A binder for this site on a BrnT family toxin had to solve a mixed chemical problem: covering aromatic side chains, pairing with exposed backbone, and accommodating positive and negative charges lying close together. The binder was an antibody Fv. All structures and outcomes here came from computational prediction rather than measurement, and real binding may differ.

Target sequence: MLFEWDELKNLRNVQKHGISFEDAARIFEQPALTYFDRGGPYGEDRYIAIGFVGGTLATVVFVQRGEQLTRIISARKATRQEERQYERGY

Starting design: VH: EVQLVESGGSVVQPGRALRLSCAASGITLRHNHMYWVRQAPGKGLEWLGYIQPALNNKYYADSVKGRFTISRDNSKNTLYLQMNSLRIEDTAVYYCAKAIDLLYEDEDGKEVWGQGTTVTVSS VL: QSVLTQPRSVSGSPGQSVTISCTGTSSDVRSLKFVSWYQQHPGKAPKFMIYDVSERPSGVPDRFSGSKSGNTASLIISGLQAEDEADYYCSSVARKFTPVFGGGTQLTVL

Folding the sequences together gives this model.
Amino acid sequence: MLFEWDELKNLRNVQKHGISFEDAARIFEQPALTYFDRGGPYGEDRYIAIGFVGGTLATVVFVQRGEQLTRIISARKATRQEERQYERGY
Amino acid sequence: EVQLVESGGSVVQPGRALRLSCAASGITLRHNHMYWVRQAPGKGLEWLGYIQPALNNKYYADSVKGRFTISRDNSKNTLYLQMNSLRIEDTAVYYCAKAIDLLYEDEDGKEVWGQGTTVTVSS
Amino acid sequence: QSVLTQPRSVSGSPGQSVTISCTGTSSDVRSLKFVSWYQQHPGKAPKFMIYDVSERPSGVPDRFSGSKSGNTASLIISGLQAEDEADYYCSSVARKFTPVFGGGTQLTVL
């Protein structure tokens, strides 16, 4: 799996959430729990991946650009509701 | 309105293969967690496995791992269950279902089941 | 064998209340954090009745309720009606990301 992102968004994400997109991409090294993101405006389908980035349960917003390319949009700590979804497992 | 319609159930001999279909309307399958459950005659419900949104992550019950494969054709909005090396104990009604999504409070977050399709494995 | 234990059958009279139990019998399910309940009439698909122990999906009457205490979850049906005669299944998560069903309980309305 290959990754891409906007480097300015990456820098802002580190400032805001303490998570780099380089580290966020590691969520896909283990099976992550994925959901469709219904909150976004038109453009393309967005998804969230919930899983551990290091010792932190994180939520990574991403877009599939094809079978092997994933664009990272944002990464943050999981909310309580997202943690409950992760614990449910589906 | 969300609807799931299973098809492809039939009578087959042990050792044969069979492919079940689950056609969806009112939702986009690629956006949802989808799973298969079966129920043998006079028995309870048995979860078989599921497929996640976006990525091709699939999980299977130990009873069917290696024999059954879940797949999705996004262009046809159809979920499949490929069943290989069928055994008499695979005789059941097979259901597909859309899992609940707790992140959403509307109709799209609701769990929905199909009507089922019957597979009979008999000599 | 199911790691969620339900009684094989329960019965009640119209207008009464009945309780159907679901007990986690292994360390994988003993917390019962995520419990769902399903109703199934003969020849029909299961109907989603309760999730997250006590939450009702829209369209499910409030006479159906859920609770838990320790390692046992309960489905409570008040104001019992003839159409409630069905099989009831609990469901939870046994291992990480592995849903399981209880063995089912047959409810007879006498």

Numbering runs sequentially along each chain, not by an antibody scheme. Binder residues carry VH or VL, and residues without a chain label belong to the target. At the start, the VH loops lay over the strands bearing T34 and Y47, while VH CDR-H3 and the VL loops met the helix running from Q81 to R88. Each step was compared with the reference, the best design up to that point, initially the starting design.

Step 1 evaluated VH A54W+L102Y with VL F34G, and the result was a looser predicted binder than the reference. In CDR-H2, VH W54 kept the alanine's packing on Y47 and F62, reached M1, F28 and T34, and hydrogen-bonded to Q64. However, VH Y102 lost the backbone hydrogen bond to Q81, and glycine in CDR-L1 gave up the ring that had lain against R84, E87 and R88. Those losses may have outweighed the tryptophan's reach.

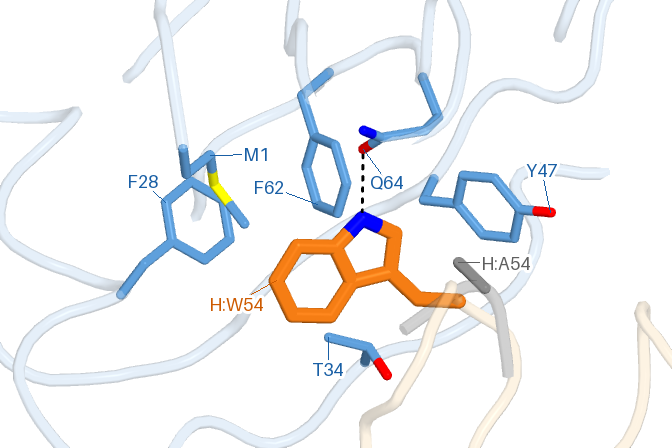
VH A54W among M1, F28, T34, Y47, F62 and Q64, with the old side chain gray, the new one orange and target residues blue. These views use one predicted model apiece and draw its polar contacts as dashes; some don't hold up in repeat predictions, and the text doesn't count them.

In step 2, the variant with VH A54E and VL F34Y+Y51V+D52N was predicted to bind far less tightly. No reliable pose emerged, so its contacts could not be read. Plausible costs were placing a charge against Y47 and F62 and removing the salt bridge from VL D52, in CDR-L2, to R84.

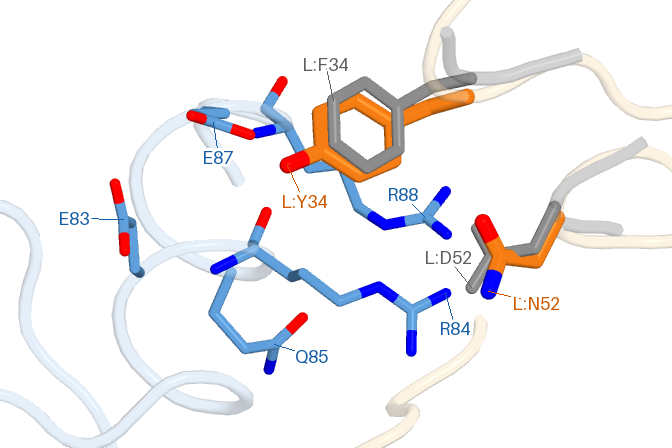
VL F34Y+D52N near R84, E87 and R88, with the variant laid onto the earlier design's pose.

Step 3 altered the binder by VH N57R+L103F with VL K96R, and its predicted grip tightened. In CDR-H2, VH N57 had only grazed A32, whereas the longer arginine donated hydrogen bonds to the backbone of F28 and Q30. In CDR-H3, VH F103 kept the leucine's contacts with Y35, Q81, E82 and Q85 and added I48, suggesting room for a larger hydrophobic group. VL R96, in CDR-L3, lost the lysine's hold on Y86. No mutation could be credited alone, and all were carried into the new reference.

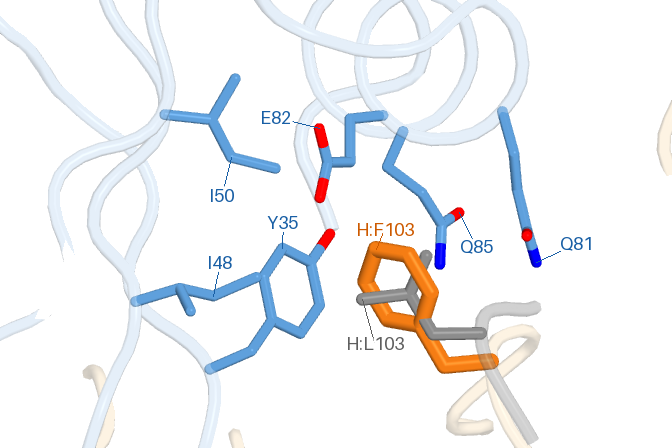
VH L103F beside Y35, I48, Q81, E82 and Q85.

Step 4 introduced VH Y59F+D101T with VL F34E, and predicted binding declined. Both VH positions had been marginal to the interface. VL E34 kept contact with R88 but lost the ring's packing on E87, and an acid probably made a poor neighbour for that glutamate.

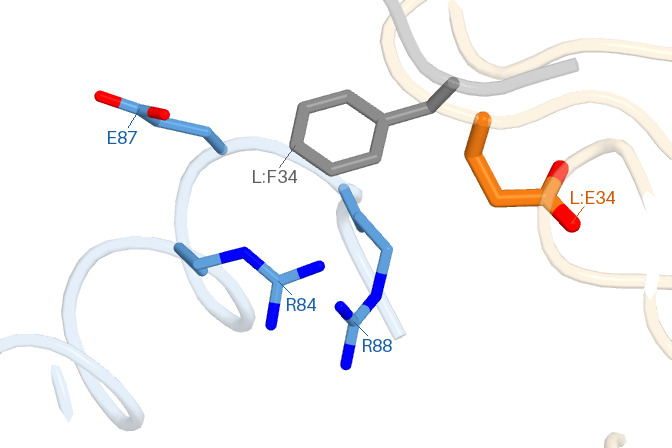
VL F34E beside R84, E87 and R88.

Step 5 tested VH R30S+H31N+Y104F+D108Y, which gave a looser binder in the model. In CDR-H1, serine could not replace the salt bridge from VH R30 to D45, and VH N31 traded the histidine's hydrogen bond to D45 for one to Y47. VH F104 still packed on R38 but, lacking a hydroxyl, no longer bonded to its backbone. VH position 108 stayed peripheral. The lost polar contacts seemed the likeliest cost.

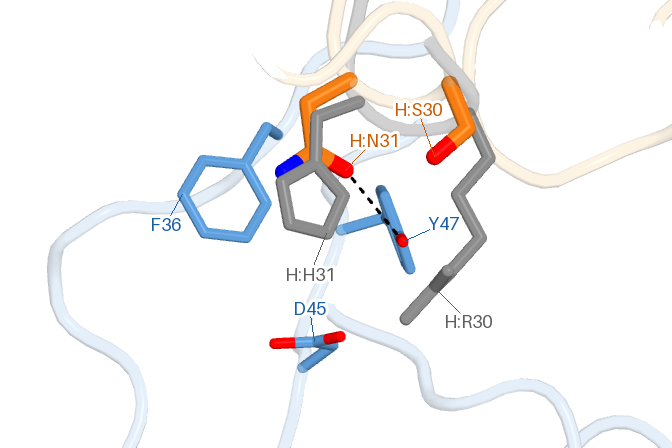
VH R30S+H31N near F36, D45 and Y47.

The step 6 variant, VH R30K+H31E+Y104D, was expected to bind far less tightly. Lysine preserved the salt bridge to D45, and both new acids paired with R38. But VH E31 now put a negative charge beside D45, where histidine had made a hydrogen bond, and VH D106 lost its own bridge to R38. Repulsion and competition for one arginine could explain why new salt bridges did not pay.

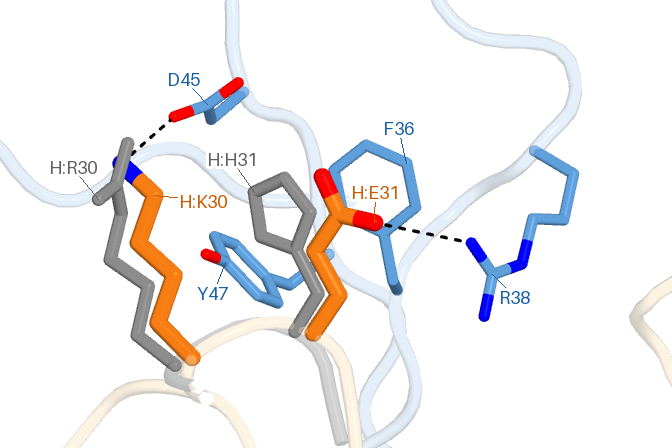
VH R30K+H31E among F36, R38, D45 and Y47.

Step 7 applied VH P53Y+L55M+F103T, and the modelled grip loosened greatly. VH P53 in CDR-H2 had packed on T34 and bonded to it through its backbone, while tyrosine retained only the contact with Y47. VH M55 still lay on M1 and F28. The small, polar VH T103 hardly reached the surface that phenylalanine had covered. Lost fit at VH 53 and 103 was a reasonable explanation.

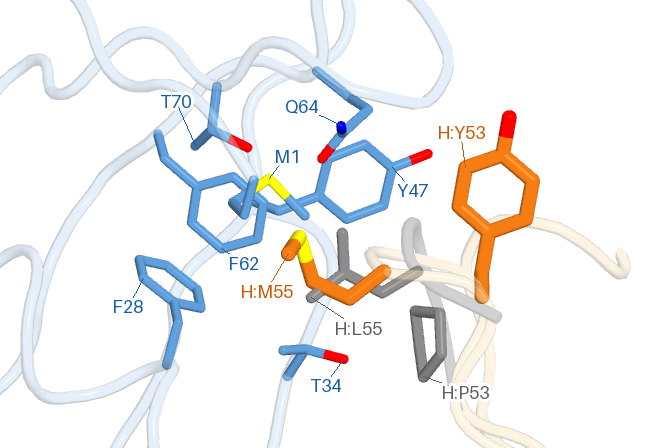
VH P53Y+L55M near F28, T34, Y47 and F62.

Step 8 brought VH D101A+Y104H with VL K33G+V93L, and predicted binding fell sharply. VH H104 left R38 for Y35 and I48, VH A101 packed on Y35, and VL L93 reached G89 and Y90. Meanwhile, glycine erased the salt bridge from VL K33 to E87, and VL D52 lost its bridge to R84. The added packing apparently did not compensate.

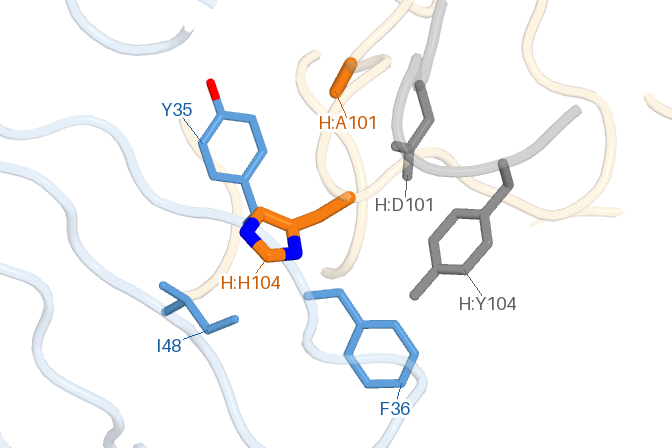
VH D101A+Y104H near Y35, F36 and I48, with the old binder laid onto the new pose.

Step 9 evaluated VH A99E with VL F34Y+R95S+P99R, and the result was a tighter predicted binder. VL Y34 packed along R84, E87 and R88 and added a hydrogen bond to E87, as suits a ring tipped with a hydroxyl. Its presence in step 2 suggested that the other mutations there had done the harm. VH E99 packed on Y90 as alanine had, VL R99 only brushed Y90, and VL position 95 remained out of contact. VH D101 also gained a salt bridge to R38. The whole set was carried forward as the reference, with the credit undivided.

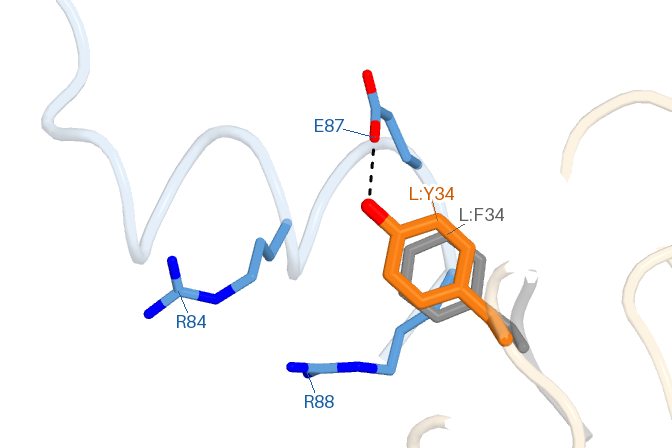
VL F34Y against R84, E87 and R88.

In step 10, the variant with VH R30K+D101N and VL A94L was predicted to bind about as tightly as the reference, which stayed in place. Lysine again paired with D45, VH N101 gave up the bridge to R38, and VL position 94 remained away from the target. Either basic residue seemed adequate at VH 30, pointing to the new acids as the trouble in step 6.

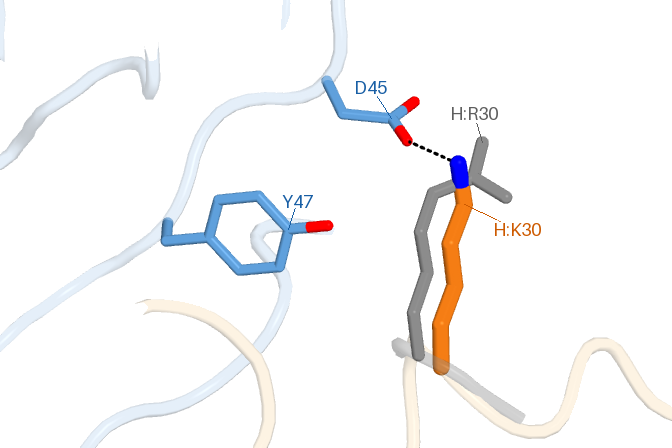
VH R30K beside D45 and Y47.

Step 11 altered the binder by VH H31Y+P53M with VL R96F, and its expected grip loosened. VH Y31 packed on F36 and R38 but abandoned D45 and Y47. VH M53 made no lasting contact where proline had fitted against T34, Y35 and Y47, and VL F96 could not keep the arginine's hydrogen bond to Y86. As in step 7, a larger residue at VH 53 touched less, perhaps because proline helped shape the loop.

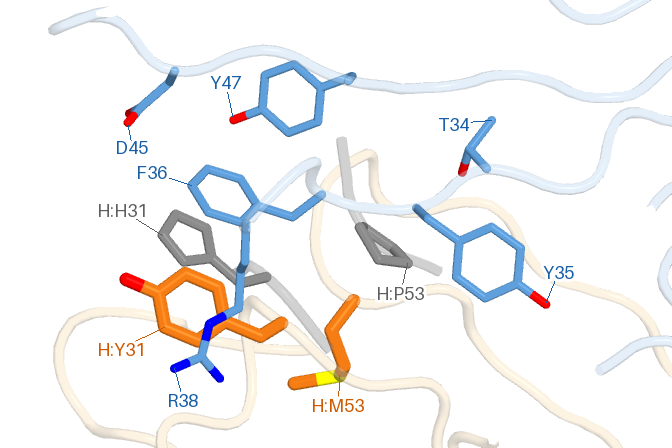
VH H31Y+P53M near T34, Y35, F36, R38, D45 and Y47.

Step 12 introduced VH H33N+R57Y+Y104L, and predicted binding declined steeply. In CDR-H1, VH H33 had packed on L33 and Y35 and bonded to the T34 backbone, but asparagine scarcely reached that strand. VH Y57 exchanged the backbone bonds to F28 and Q30 for packing on T34. VH L104 stayed on R38, though VH D106 lost its bridge there. Weaker pairing with the target backbone may have contributed.

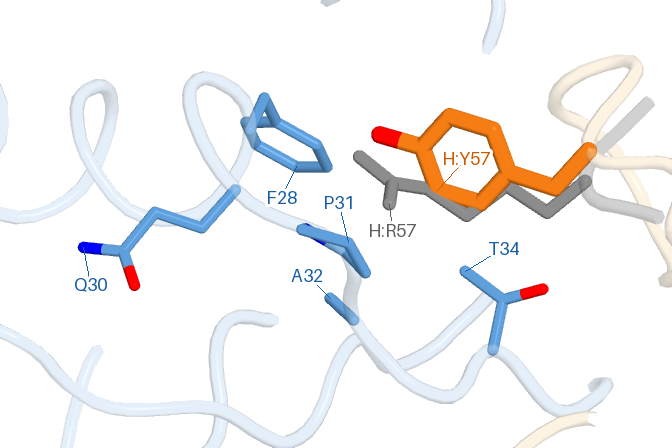
VH R57Y near F28, Q30, P31, A32 and T34.

Step 13 tested VH L55Q+E99W+L102V, giving a binder as tight as the reference in the model, and it was not adopted. VH Q55 kept the packing on F28, F62 and Q64 and added a hydrogen bond to Q64. VH W99 still met Y90, while the shorter VH V102 withdrew from Y90 and largely from R88. Either these positions were tolerant or their effects cancelled.

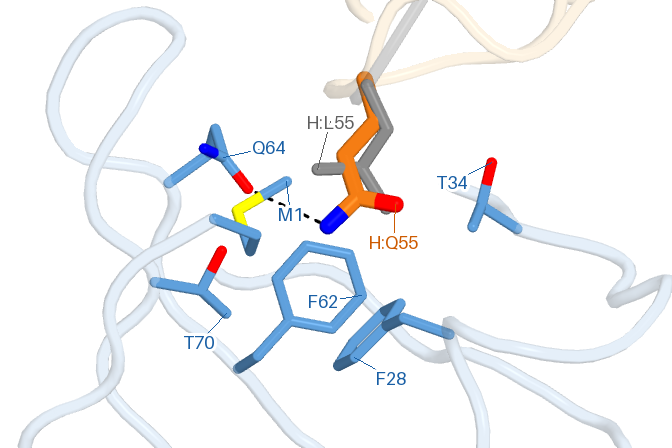
VH L55Q among F28, F62 and Q64.

The step 14 variant, VH H33N with VL Y34F+R96G, was predicted to bind less tightly. VL F34 kept its packing but lost the hydrogen bond to E87, and VL G96 released Y86. VH N33 moved to Y90, and both it and VH Q52 lost their bonds to the T34 backbone. Together with step 12, this suggested that histidine mattered at VH 33, although neither step isolated it.

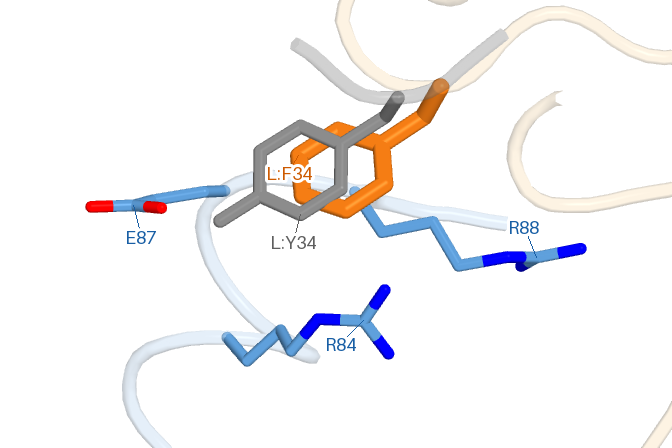
VL Y34F beside R84, E87 and R88.

Step 15 applied VH R57K+D106T with VL R96P, and the predicted grip held steady, leaving the reference unchanged. VH K57 lost the backbone bonds to F28 and Q30, VH T106 lost the bridge to R38, and VL P96 left P31 and Y86. Only VH N32 gained a hydrogen bond, to R38. The contacts did not readily explain this tolerance, which cautioned against crediting the arginines for step 3 or blaming their loss in later steps.

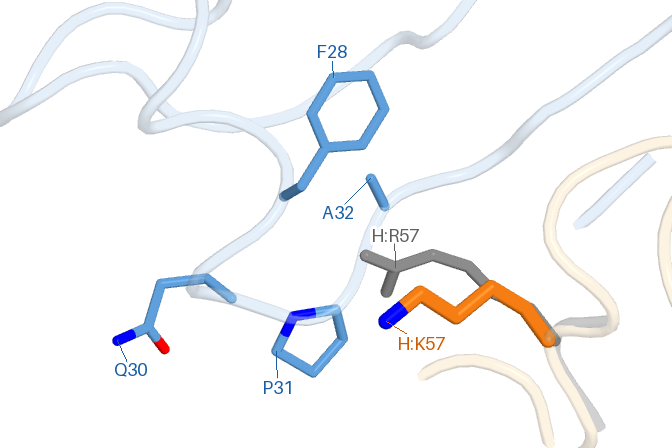
VH R57K near F28, Q30, P31 and A32.

The best design overall came from step 9 and carried VH N57R+A99E+L103F with VL F34Y+R95S+K96R+P99R. It had a confidently modelled interface and was predicted to bind more tightly than the start.

Final design: VH: EVQLVESGGSVVQPGRALRLSCAASGITLRHNHMYWVRQAPGKGLEWLGYIQPALNRKYYADSVKGRFTISRDNSKNTLYLQMNSLRIEDTAVYYCAKEIDLFYEDEDGKEVWGQGTTVTVSS VL: QSVLTQPRSVSGSPGQSVTISCTGTSSDVRSLKYVSWYQQHPGKAPKFMIYDVSERPSGVPDRFSGSKSGNTASLIISGLQAEDEADYYCSSVASRFTRVFGGGTQLTVL

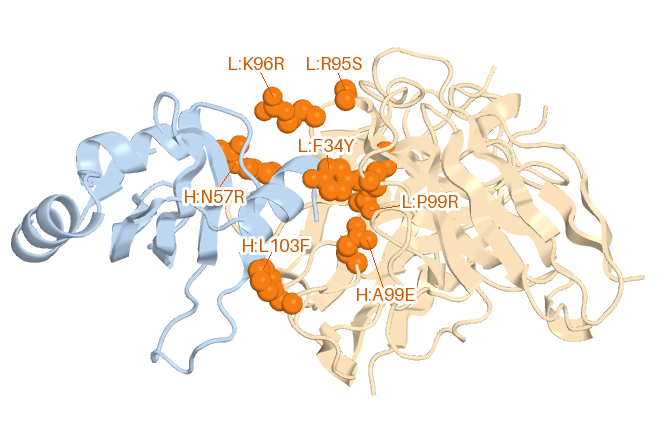
The whole final complex, with the target pale blue, the binder pale orange and the side chains that differ from the start as orange spheres.

Because mutations always came in groups, the lessons remain inferences. Along the target's strands, the predictions favored a basic residue at VH 30 for D45, histidines at VH 31 and 33 for D45 and the T34 backbone, and proline at VH 53 against T34 and Y47. Tyrosine at VH 104, lying on R38, was never replaced without a predicted decline. Along the helix, they favored a large hydrophobic residue at VH 103 and tyrosine at VL 34, with VL K33 and VL D52 supplying complementary charges. VH 55, 57, 99 and 106 and VL 96 appeared more forgiving. The predictions argued against acids beside D45 or E87, bulky replacements for VH P53, and stripping the rings from VH 103 or VL 34.